Mutations in an antibody Fv modelled against aspartate 1-decarboxylase

Aspartate 1-decarboxylase is a bacterial enzyme that converts aspartate to beta-alanine. The site considered here is made largely of loops, with short stretches of strand and helix. All structures and effects come from computational prediction, not measurement.

Target sequence: MMRTIAKSKLHGLRVTATDLNYGGSLTLDADLLKAADLVAGERVQVVNLNNGHRLETYVIEGPAGSGECILNGPAALRGSPGDIVHVISYGLYPDGEDTRGLPKSVVVDESNRPLPG

Starting Fv: VH: DVQLQESGPSLVKPSQTLSLTCSVTGDSISVSSWSWIRKFPGNRLEYMGFVYSDGSTSYNPSLKSRISITRDTSKNQYYLDLNSVTTEDTATYYCANRPLAYWGQGTLVTVSA VL: DIVLTQSPATLSVTPGNSVSLSCRASQSVSIRLHWYQQKSHESPRLLIKYISQSASGIPSRFSGSGSGTDFTLSINSVETEDFGMYFCQQHSEDPYTFGGGTKLEIK

This is the structural model for those sequences.
Amino acid sequence: MMRTIAKSKLHGLRVTATDLNYGGSLTLDADLLKAADLVAGERVQVVNLNNGHRLETYVIEGPAGSGECILNGPAALRGSPGDIVHVISYGLYPDGEDTRGLPKSVVVDESNRPLPG
Amino acid sequence: DVQLQESGPSLVKPSQTLSLTCSVTGDSISVSSWSWIRKFPGNRLEYMGFVYSDGSTSYNPSLKSRISITRDTSKNQYYLDLNSVTTEDTATYYCANRPLAYWGQGTLVTVSA
Amino acid sequence: DIVLTQSPATLSVTPGNSVSLSCRASQSVSIRLHWYQQKSHESPRLLIKYISQSASGIPSRFSGSGSGTDFTLSINSVETEDFGMYFCQQHSEDPYTFGGGTKLEIK
């Protein structure tokens, strides 16, 4: 049996922009993808703390070091610049796999830079 | 309260290598990307390149093989080397984070015989 | 490289009047267009990000608008501290590029 287990969580990201006229996705700074063990195209859940919306989409890579967190296409209707979101990825793990270290939690500063440690 | 500060020589002779240091305080350079920018006489700005959080780099094609950006995470510093300079490389050099939200004070480097 | 063309090169204004500064891109930069102010002997200061979002601590008299290739920075009721250079910048493609700047000076 396989279990869906939280793999990583970006905690407290600020939405930097929305772009209704782009294909549905979530743009994240390449440094954030790396810090959160994400690859472009990976499915993520986005939880918006300001409005309570929850959505699923896939990530695309934004310029490294930009701090970008952009809600694109239909996702742009689920938030506004300045909103605080969590971004959660999930993995499939065999039953009995040791997952006690998951999720990898990444906290960011006000500019969406990963904090050490 | 991230702070960046450039340091290095203010005068470099033609054909030599211009070498600058950016010292970063209030943040760790190992988790973000960091840039070099220069401003020529006449107020023209040029983005020179940056170093990724994993140490890899991306450079402005106009600088090609002349530019090298490196870092020392133990000192929380990153560096610019620009080879084979000419008087046309005279500029004020800035370090900044990748999104260009935090800038150093800038250091004027004059290339002159 | 994406070329950003700013106009006018120099804009003379009496404090209290409003101005608009133009930036035109050689190709679409989507929403990745930003504005910087640089006063004499200072580093560039981020004013507006993503076309129209004010950066932290920026007075409300600064606003941005535009889309795709044509962008405008507006300054309502210019104050004496606003004189200096203004640059647009894109990060849609590497290398990042800047406009040639508009100098805002007292009339």
């Amino acid at each position: 049996m396989m279990r869906t287990i939280a793999k990583s969580k970006l905690h407290g990201l600020r939405v930097t922009a929305t772009d209704l006229n782009y294909g549905g996705s979530l743009t994240l700074d390449a440094d954030l993808l790396k810090a959160a063990d994400l690859v472009a195209g990976e499915r993520v859940q986005v939880v918006n703390l300001n409005n309570g919306h929850r959505l699923e989409t896939y990530v695309i890579e934004g310029p490294a070091g930009s701090g970008e967190c952009i809600l694109n296409g239909p996702a742009a209707l689920r938030g506004s610049p300045g909103d605080i979101v969590h971004v959660i990825s999930y993995g499939l793990y065999p039953d009995g796999e040791d997952t006690r270290g998951l999720p990898k939690s990444v906290v960011v500063d006000e500019s969406n830079r990963p904090l050490p440690g | 309260d991230v702070q960046l500060q450039e340091s290095g020589p203010s005068l470099v002779k033609p054909s030599q290598t211009l070498s600058l240091t950016c010292s970063v305080t209030g943040d760790s350079i190992s988790v973000s990307s960091w840039s070099w920018i220069r401003k020529f006489p006449g107020n023209r700005l040029e983005y020179m390149g940056f170093v990724y959080s994993d140490g890899s780099t991306s450079y402005n094609p106009s600088l090609k093989s002349r530019i090298s950006i490196t870092r020392d995470t133990s000192k929380n510093q990153y560096y610019l080397d620009l080879n084979s300079v000419t008087t046309e490389d005279t500029a004020t050099y800035y370090c900044a984070n990748r999104p260009l939200a935090y800038w150093g004070q800038g250091t004027l480097v004059t290339v002159s015989a | 490289d994406i070329v950003l063309t700013q106009s006018p090169a120099t804009l003379s204004v009496t404090p209290g009047n409003s101005v608009s500064l133009s930036c035109r891109a050689s190709q679409s930069v989507s929403i990745r267009l930003h504005w910087y102010q640089q006063k004499s002997h200072e580093s560039p200061r981020l004013l507006i990000k993503y076309i129209s979002q004010s950066a932290s601590g920026i007075p409300s008299r600064f606003s941005g608008s535009g889309s795709g290739t044509d962008f405008t920075l507006s300054i309502n009721s210019v104050e004496t501290e606003d004189f200096g250079m203004y640059f647009c910048q894109q990060h849609s493609e590497d290398p990042y590029t800047f406009g040639g700047g508009t100098k805002l000076e007292i009339k």

Numbering is sequential along each chain. The prefixes H: and L: mark the antibody's heavy and light chains, and unprefixed residues belong to the target. Each mutant is built on, and compared with, the best design so far, called the reference.

The first mutation, H:serine 33 to alanine, removes a hydroxyl that hydrogen-bonds to Asp31. I read it as a predicted gain for binding, and the mutant becomes the reference. H:Ala33 has no stable contact, and H:Asp27, H:Arg98 and H:Tyr102 also lose interactions, so the contacts do not explain the gain.

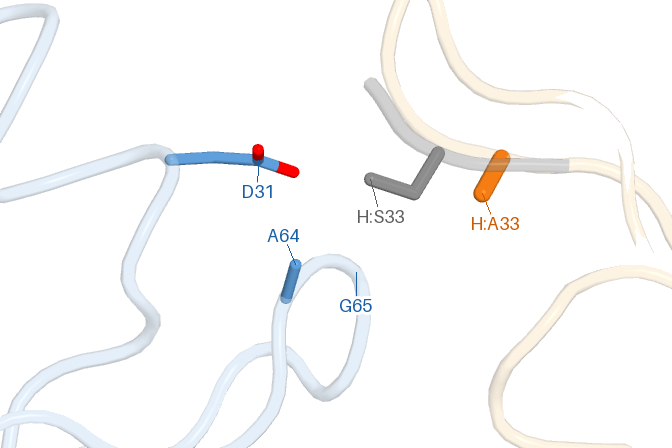
H:serine 33 to alanine near Asp31, Ala64 and Gly65, with the old side chain gray, the new orange and the target blue. Each close-up shows one of several predicted models, with close polar atoms joined by dashes; some don't hold up in repeat predictions, and the text doesn't count them.

Next, H:serine 32 to glycine accompanies L:serine 30 to threonine. The former serine lies against Arg113, and the latter grazes Asp19. Predicted binding is improved, and both mutations are kept. H:Gly32 only brushes Arg113, while L:Thr30 rests on Tyr22. Its extra methyl may suit that ring, though neither mutation is isolated.

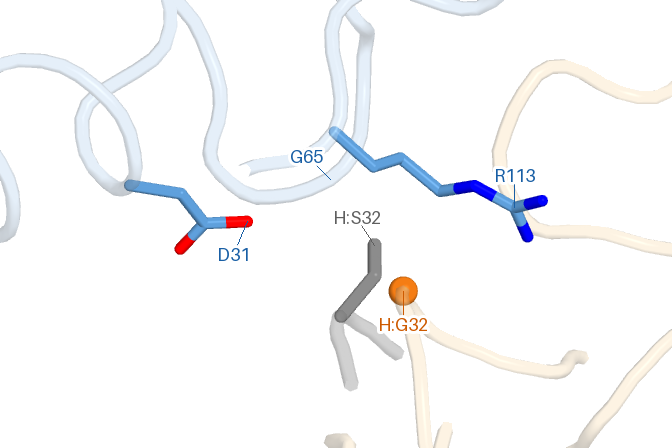
H:serine 32 to glycine with Asp31, Gly65 and Arg113.

L:isoleucine 31 to proline and L:histidine 91 to glutamate replace a residue packed against Asp19 and Ile70 and one hydrogen-bonded to Glu68. Calculations indicate that the pair strongly disfavors complex formation, and it is dropped. No reliable complex emerges. Proline may distort the loop, or the new carboxylate may repel Glu68.

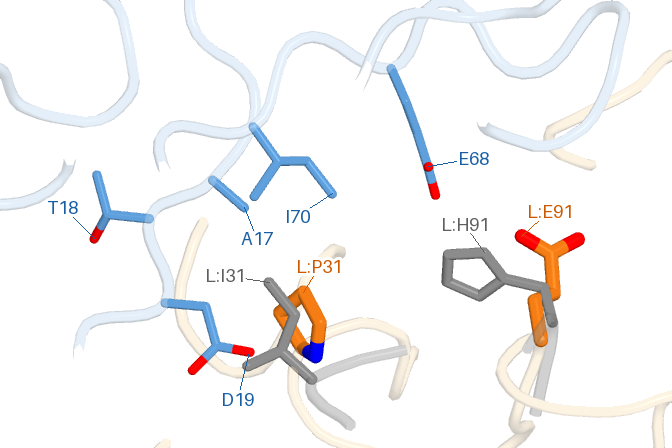
L:isoleucine 31 to proline and L:histidine 91 to glutamate near Asp19, Glu68 and Ile70.

L:threonine 30 to proline alters the contact with Tyr22. In the model, this mutant binds less favorably than the reference, which stands. L:Pro30 leaves Tyr22 and merely skims Asp19, and H:Arg98 loses its packing against Gly65. The lost ring contact is a plausible cause.

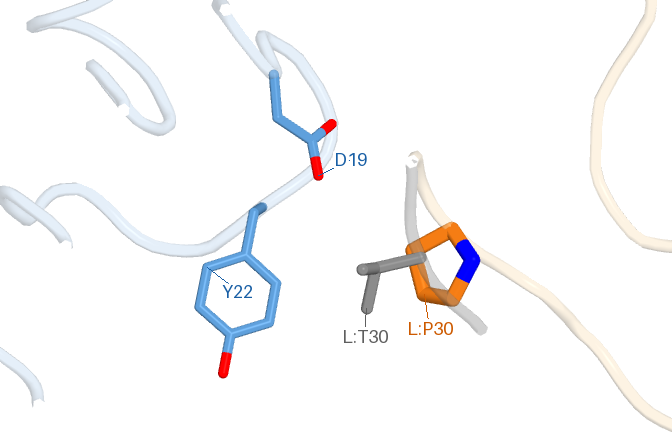
L:threonine 30 to proline with Asp19 and Tyr22.

H:glycine 32 to glutamate is paired with H:arginine 98 to tyrosine. The glycine grazes Arg113, while the arginine hydrogen-bonds to the Ala64 backbone and lies on Gly65. The prediction is a large loss for binding, and neither is kept. The model finds no dependable pose. Crowding at H:32 or loss of the arginine's grip on the loop could be responsible.

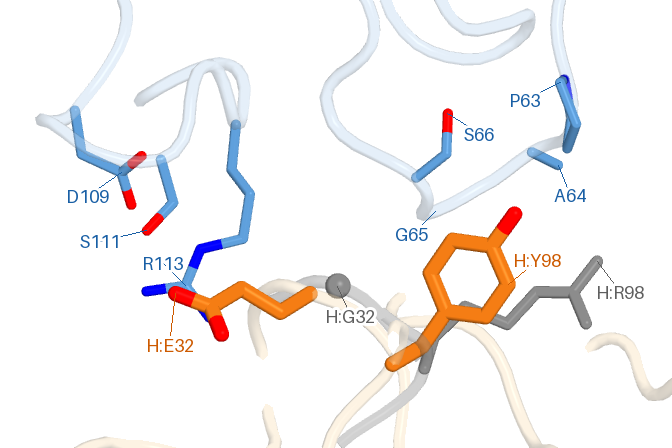
H:arginine 98 to tyrosine and H:glycine 32 to glutamate, laid onto the earlier design's pose, with Ala64, Gly65 and Arg113.

L:tyrosine 50 to arginine replaces a ring that covers Ala17 and Glu68 and hydrogen-bonds to the latter. Modelled binding is severely impaired, so the tyrosine stays. The mutant cannot be placed with confidence. Although arginine could pair with Glu68, charge apparently cannot substitute for a flat ring bearing a hydroxyl.

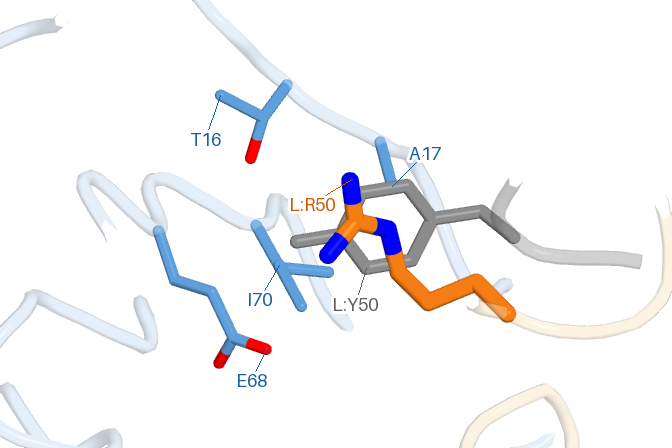
L:tyrosine 50 to arginine with Thr16, Ala17, Glu68 and Ile70.

L:tyrosine 96 to tryptophan enlarges a residue in marginal contact with Pro63. Calculations indicate that it favors complex formation, and it joins the reference. The contact remains marginal and offers no clear explanation, although aromatic rings generally stack well on proline.

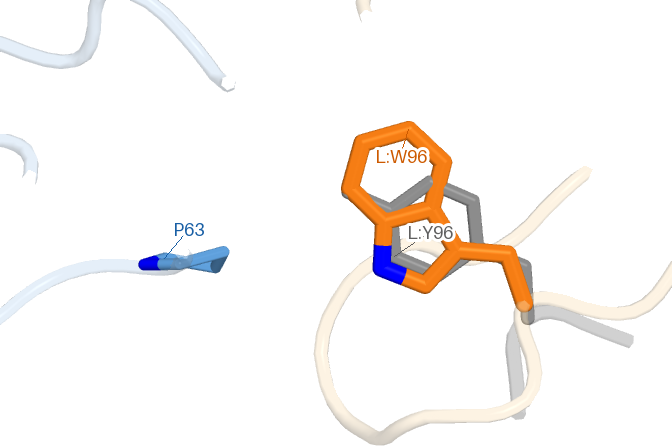
L:tyrosine 96 to tryptophan with Pro63.

H:glycine 32 to lysine adds a long, charged side chain where the glycine just reaches Arg113. This mutant is predicted to bind far less favorably than the reference and is discarded. H:Lys32 forms a salt bridge with Asp109 and lies along Arg113, while H:Asp54 gains a bridge to Lys34. However, H:Asp27 approaches the like-charged Asp109, and H:Val31 loses a backbone hydrogen bond to Arg113. The added bulk seems to disturb the loop more than the bridges repay.

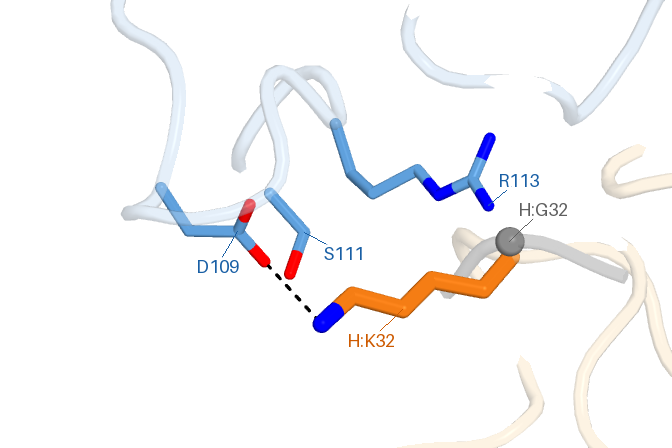
H:glycine 32 to lysine with Asp109, Ser111 and Arg113.

H:valine 31 to isoleucine comes with L:tyrosine 50 to methionine. The valine touches Arg113 and bonds to it through the backbone, and the tyrosine spans Thr16, Ala17 and Glu68. I read the pair as a large predicted loss, and the reference is unchanged. H:Ile31 keeps the packing but not the bond. L:Met50 still meets Ala17 and Glu68 but loses Thr16 and the hydrogen bond to Glu68. Either missing bond could contribute.

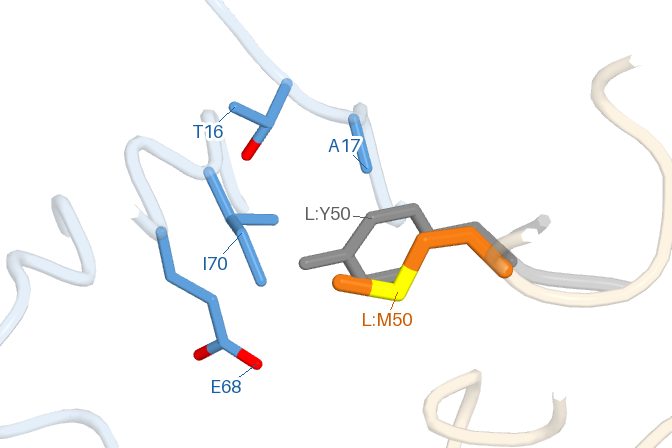
L:tyrosine 50 to methionine with Thr16, Ala17, Glu68 and Ile70.

H:tyrosine 52 to serine and H:serine 53 to isoleucine change a ring lying against Asp31 and Ala64 and a neighbor with no stable contact. Computed binding is improved, and both are carried forward. H:Ser52 leaves the interface, H:Ile53 takes over the packing against Asp31, and H:Asp54 bridges to Lys34, though H:Val31 loses its backbone bond. Together they may seat this loop better on the target's helix.

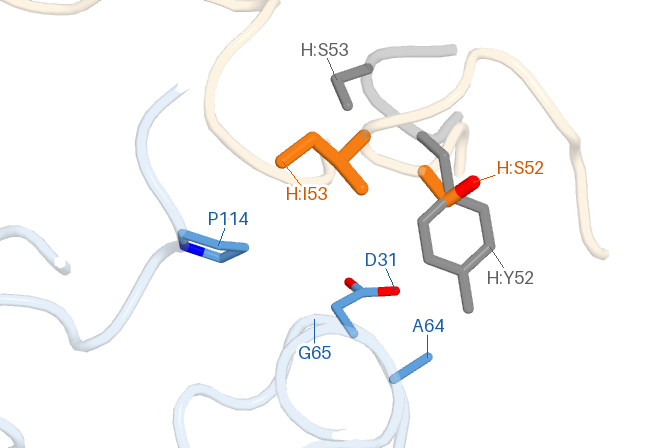
H:tyrosine 52 to serine and H:serine 53 to isoleucine with Asp31, Ala64, Gly65 and Pro114.

H:valine 31 to threonine puts a hydroxyl on a residue that now only brushes Arg113. Calculations indicate that it disfavors complex formation, so valine remains. H:Thr31 rests against Pro116, a nonpolar surface that may suit a hydroxyl poorly.

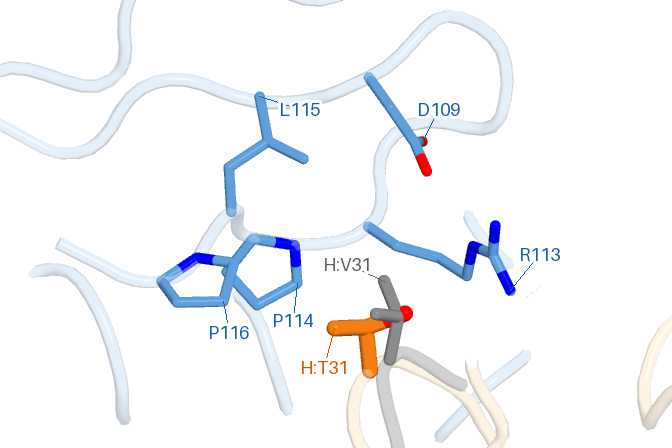
H:valine 31 to threonine with Arg113, Pro114 and Pro116.

H:aspartate 27 to glycine, at a salt bridge with Arg113, is combined with L:tyrosine 50 to arginine, at the ring over Ala17 and Glu68. In the model, the mutant binds far less favorably than the reference and is set aside. No trustworthy pose is found. The arginine alone did this earlier, so little can be inferred about the glycine.

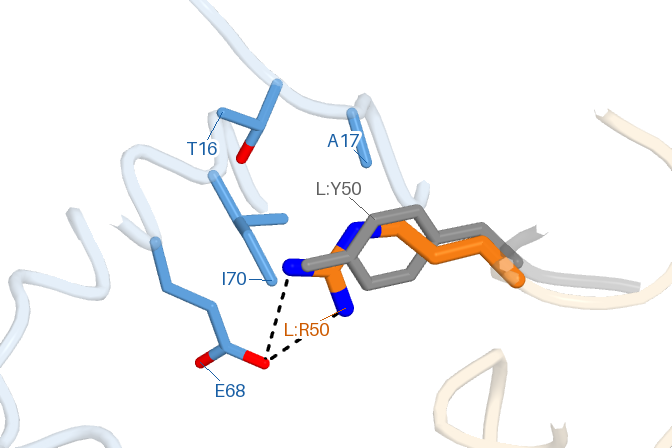
L:tyrosine 50 to arginine near Thr16, Ala17, Glu68 and Ile70.

H:valine 31 to asparagine and H:glycine 32 to tyrosine replace two residues that lightly touch Arg113. The prediction is a large loss for binding, and neither is adopted. Both new residues press against Arg113, and H:Tyr32 hydrogen-bonds to it. These contacts do not account for the loss, but it fits a preference for little bulk at H:32.

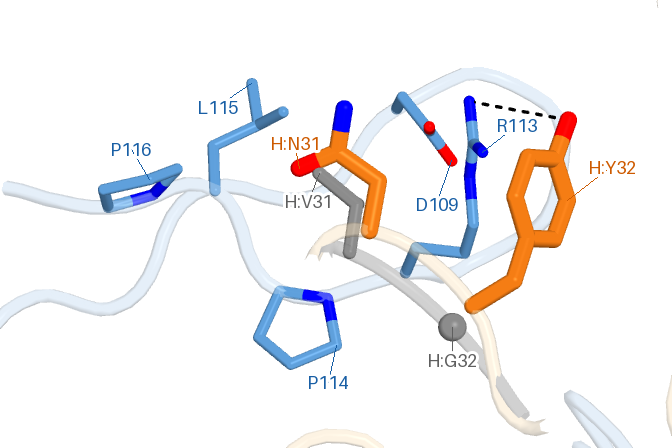
H:valine 31 to asparagine and H:glycine 32 to tyrosine with Asp109, Arg113 and Pro114.

H:arginine 98 to proline changes the residue holding the Ala64 backbone and Gly65. Predicted binding is greatly impaired, and the arginine is retained. H:Pro98 makes no lasting contact, H:Pro99 leaves Ser66, and L:Arg32 and L:Tyr50 lose their packing against Glu68. The arginine probably positions both chains around this target loop.

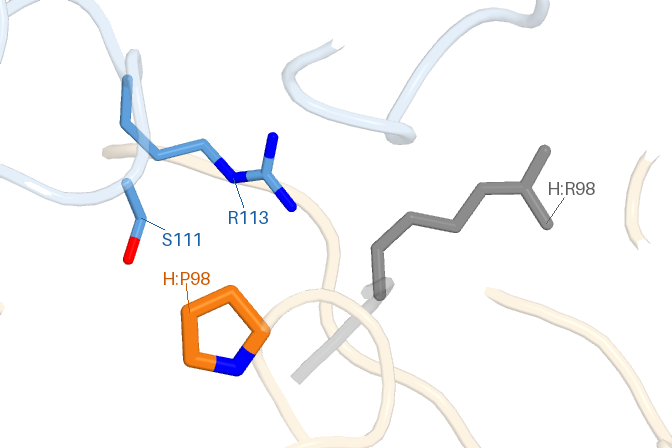
H:arginine 98 to proline, with the old binder laid onto the new pose, showing Ser111 and Arg113.

L:isoleucine 31 to glycine and L:arginine 32 to methionine remove a side chain packed against Asp19 and Ile70 and a charge paired with Glu68. Calculations indicate that they strongly disfavor complex formation, and both are dropped. The model gives no credible complex. The lost packing, the lost salt bridge or both may be the cause.

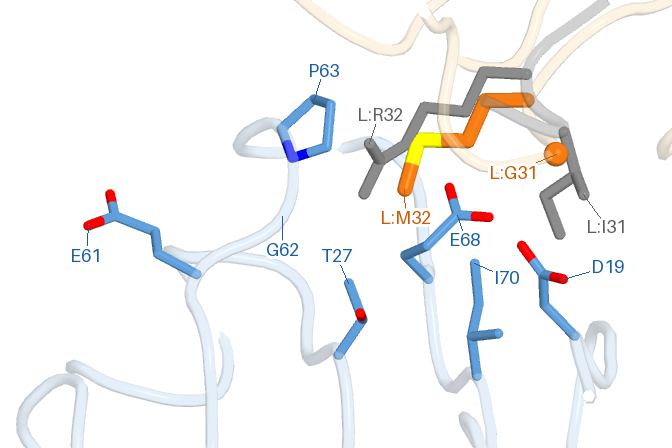
L:arginine 32 to methionine and L:isoleucine 31 to glycine with Asp19, Glu68 and Ile70.

H:aspartate 27 to glutamate lengthens the partner of Arg113, while L:glutamine 53 to asparagine shortens a residue that bonds to the Thr16 backbone and touches Pro81. The mutant is modelled to bind less favorably than the reference, which stands. Both polar interactions survive, but L:Asn53 no longer reaches Pro81, which may explain the decline.

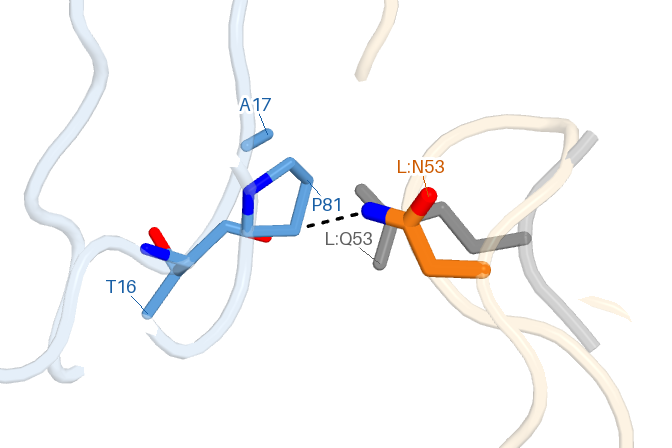
L:glutamine 53 to asparagine with Thr16, Ala17 and Pro81.

H:tryptophan 34 to leucine accompanies L:histidine 91 to phenylalanine. The tryptophan grazes Arg113, and the histidine hydrogen-bonds to Glu68. I read this as a large predicted loss, and it is not kept. H:Leu34 has no stable contact, L:Phe91 only skims Pro63 and Glu68, and H:Asp27 loses its salt bridge. The tryptophan may support its loop, or a bulky nonpolar ring may fit poorly beside Glu68.

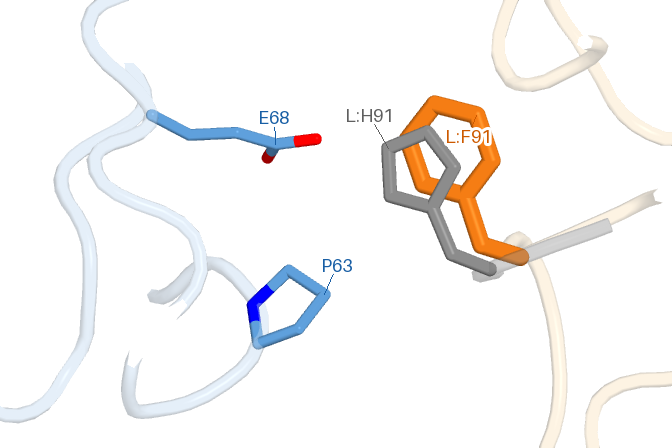
L:histidine 91 to phenylalanine with Pro63 and Glu68.

H:alanine 101 to valine, at a position without stable target contact, is paired with L:histidine 91 to serine, at the hydrogen bond to Glu68. Predicted binding is improved, and the mutant becomes the reference. H:Val101 stays off the target, and L:Ser91 just touches Pro63 and Glu68. The contacts leave the gain unexplained, but the histidine's bond appears dispensable here.

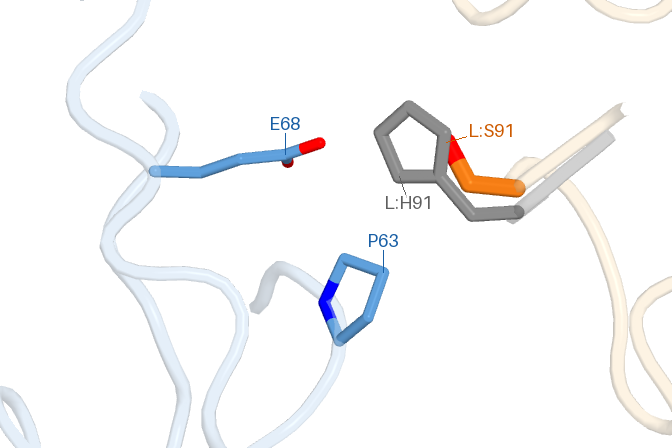
L:histidine 91 to serine with Pro63 and Glu68.

This last reference is the best design overall, with a confidently modelled interface and predicted binding far better than at the start. It carries H:Gly32, H:Ala33, H:Ser52, H:Ile53, H:Val101, L:Thr30, L:Ser91 and L:Trp96.

Final Fv: VH: DVQLQESGPSLVKPSQTLSLTCSVTGDSISVGAWSWIRKFPGNRLEYMGFVSIDGSTSYNPSLKSRISITRDTSKNQYYLDLNSVTTEDTATYYCANRPLVYWGQGTLVTVSA VL: DIVLTQSPATLSVTPGNSVSLSCRASQSVTIRLHWYQQKSHESPRLLIKYISQSASGIPSRFSGSGSGTDFTLSINSVETEDFGMYFCQQSSEDPWTFGGGTKLEIK

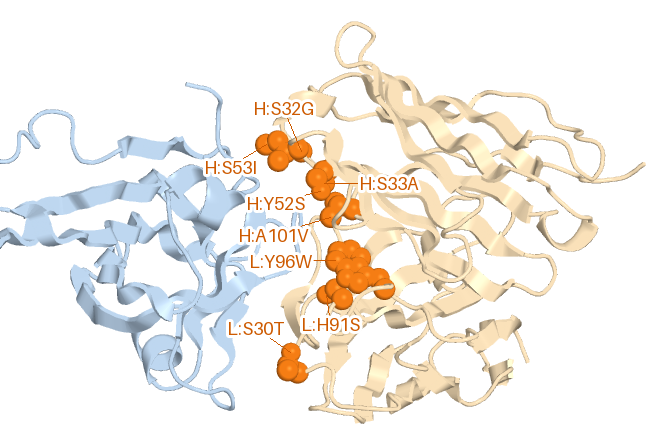
The whole final complex, with the target pale blue, the binder pale orange and side chains that differ from the start as orange spheres.

The predictions favor a binder centered on the target's stretch from Pro63 to Glu68. The clearest requirements are an arginine at H:98, bonding to the Ala64 backbone, and a tyrosine at L:50, supplying both a ring and a hydroxyl to Glu68. Beside them, the best design keeps a positive charge at L:32 for Glu68, a branched nonpolar residue at L:31 for Ile70, and a glutamine at L:53 long enough to reach Pro81, although these were changed only in pairs. Threonine at L:30 and tryptophan at L:96 are preferred against Tyr22 and Pro63. Elsewhere, acidic residues at H:27 and H:54 meet Arg113 and Lys34, with valine at H:31 and isoleucine at H:53 providing packing.

The predictions favor small residues at H:32 and H:33 and accept serine at L:91. They argue against proline at L:30 or H:98, bulk at H:32, and trading L:Tyr50 for a charge. An added salt bridge or hydrogen bond does not by itself improve predicted binding to this target.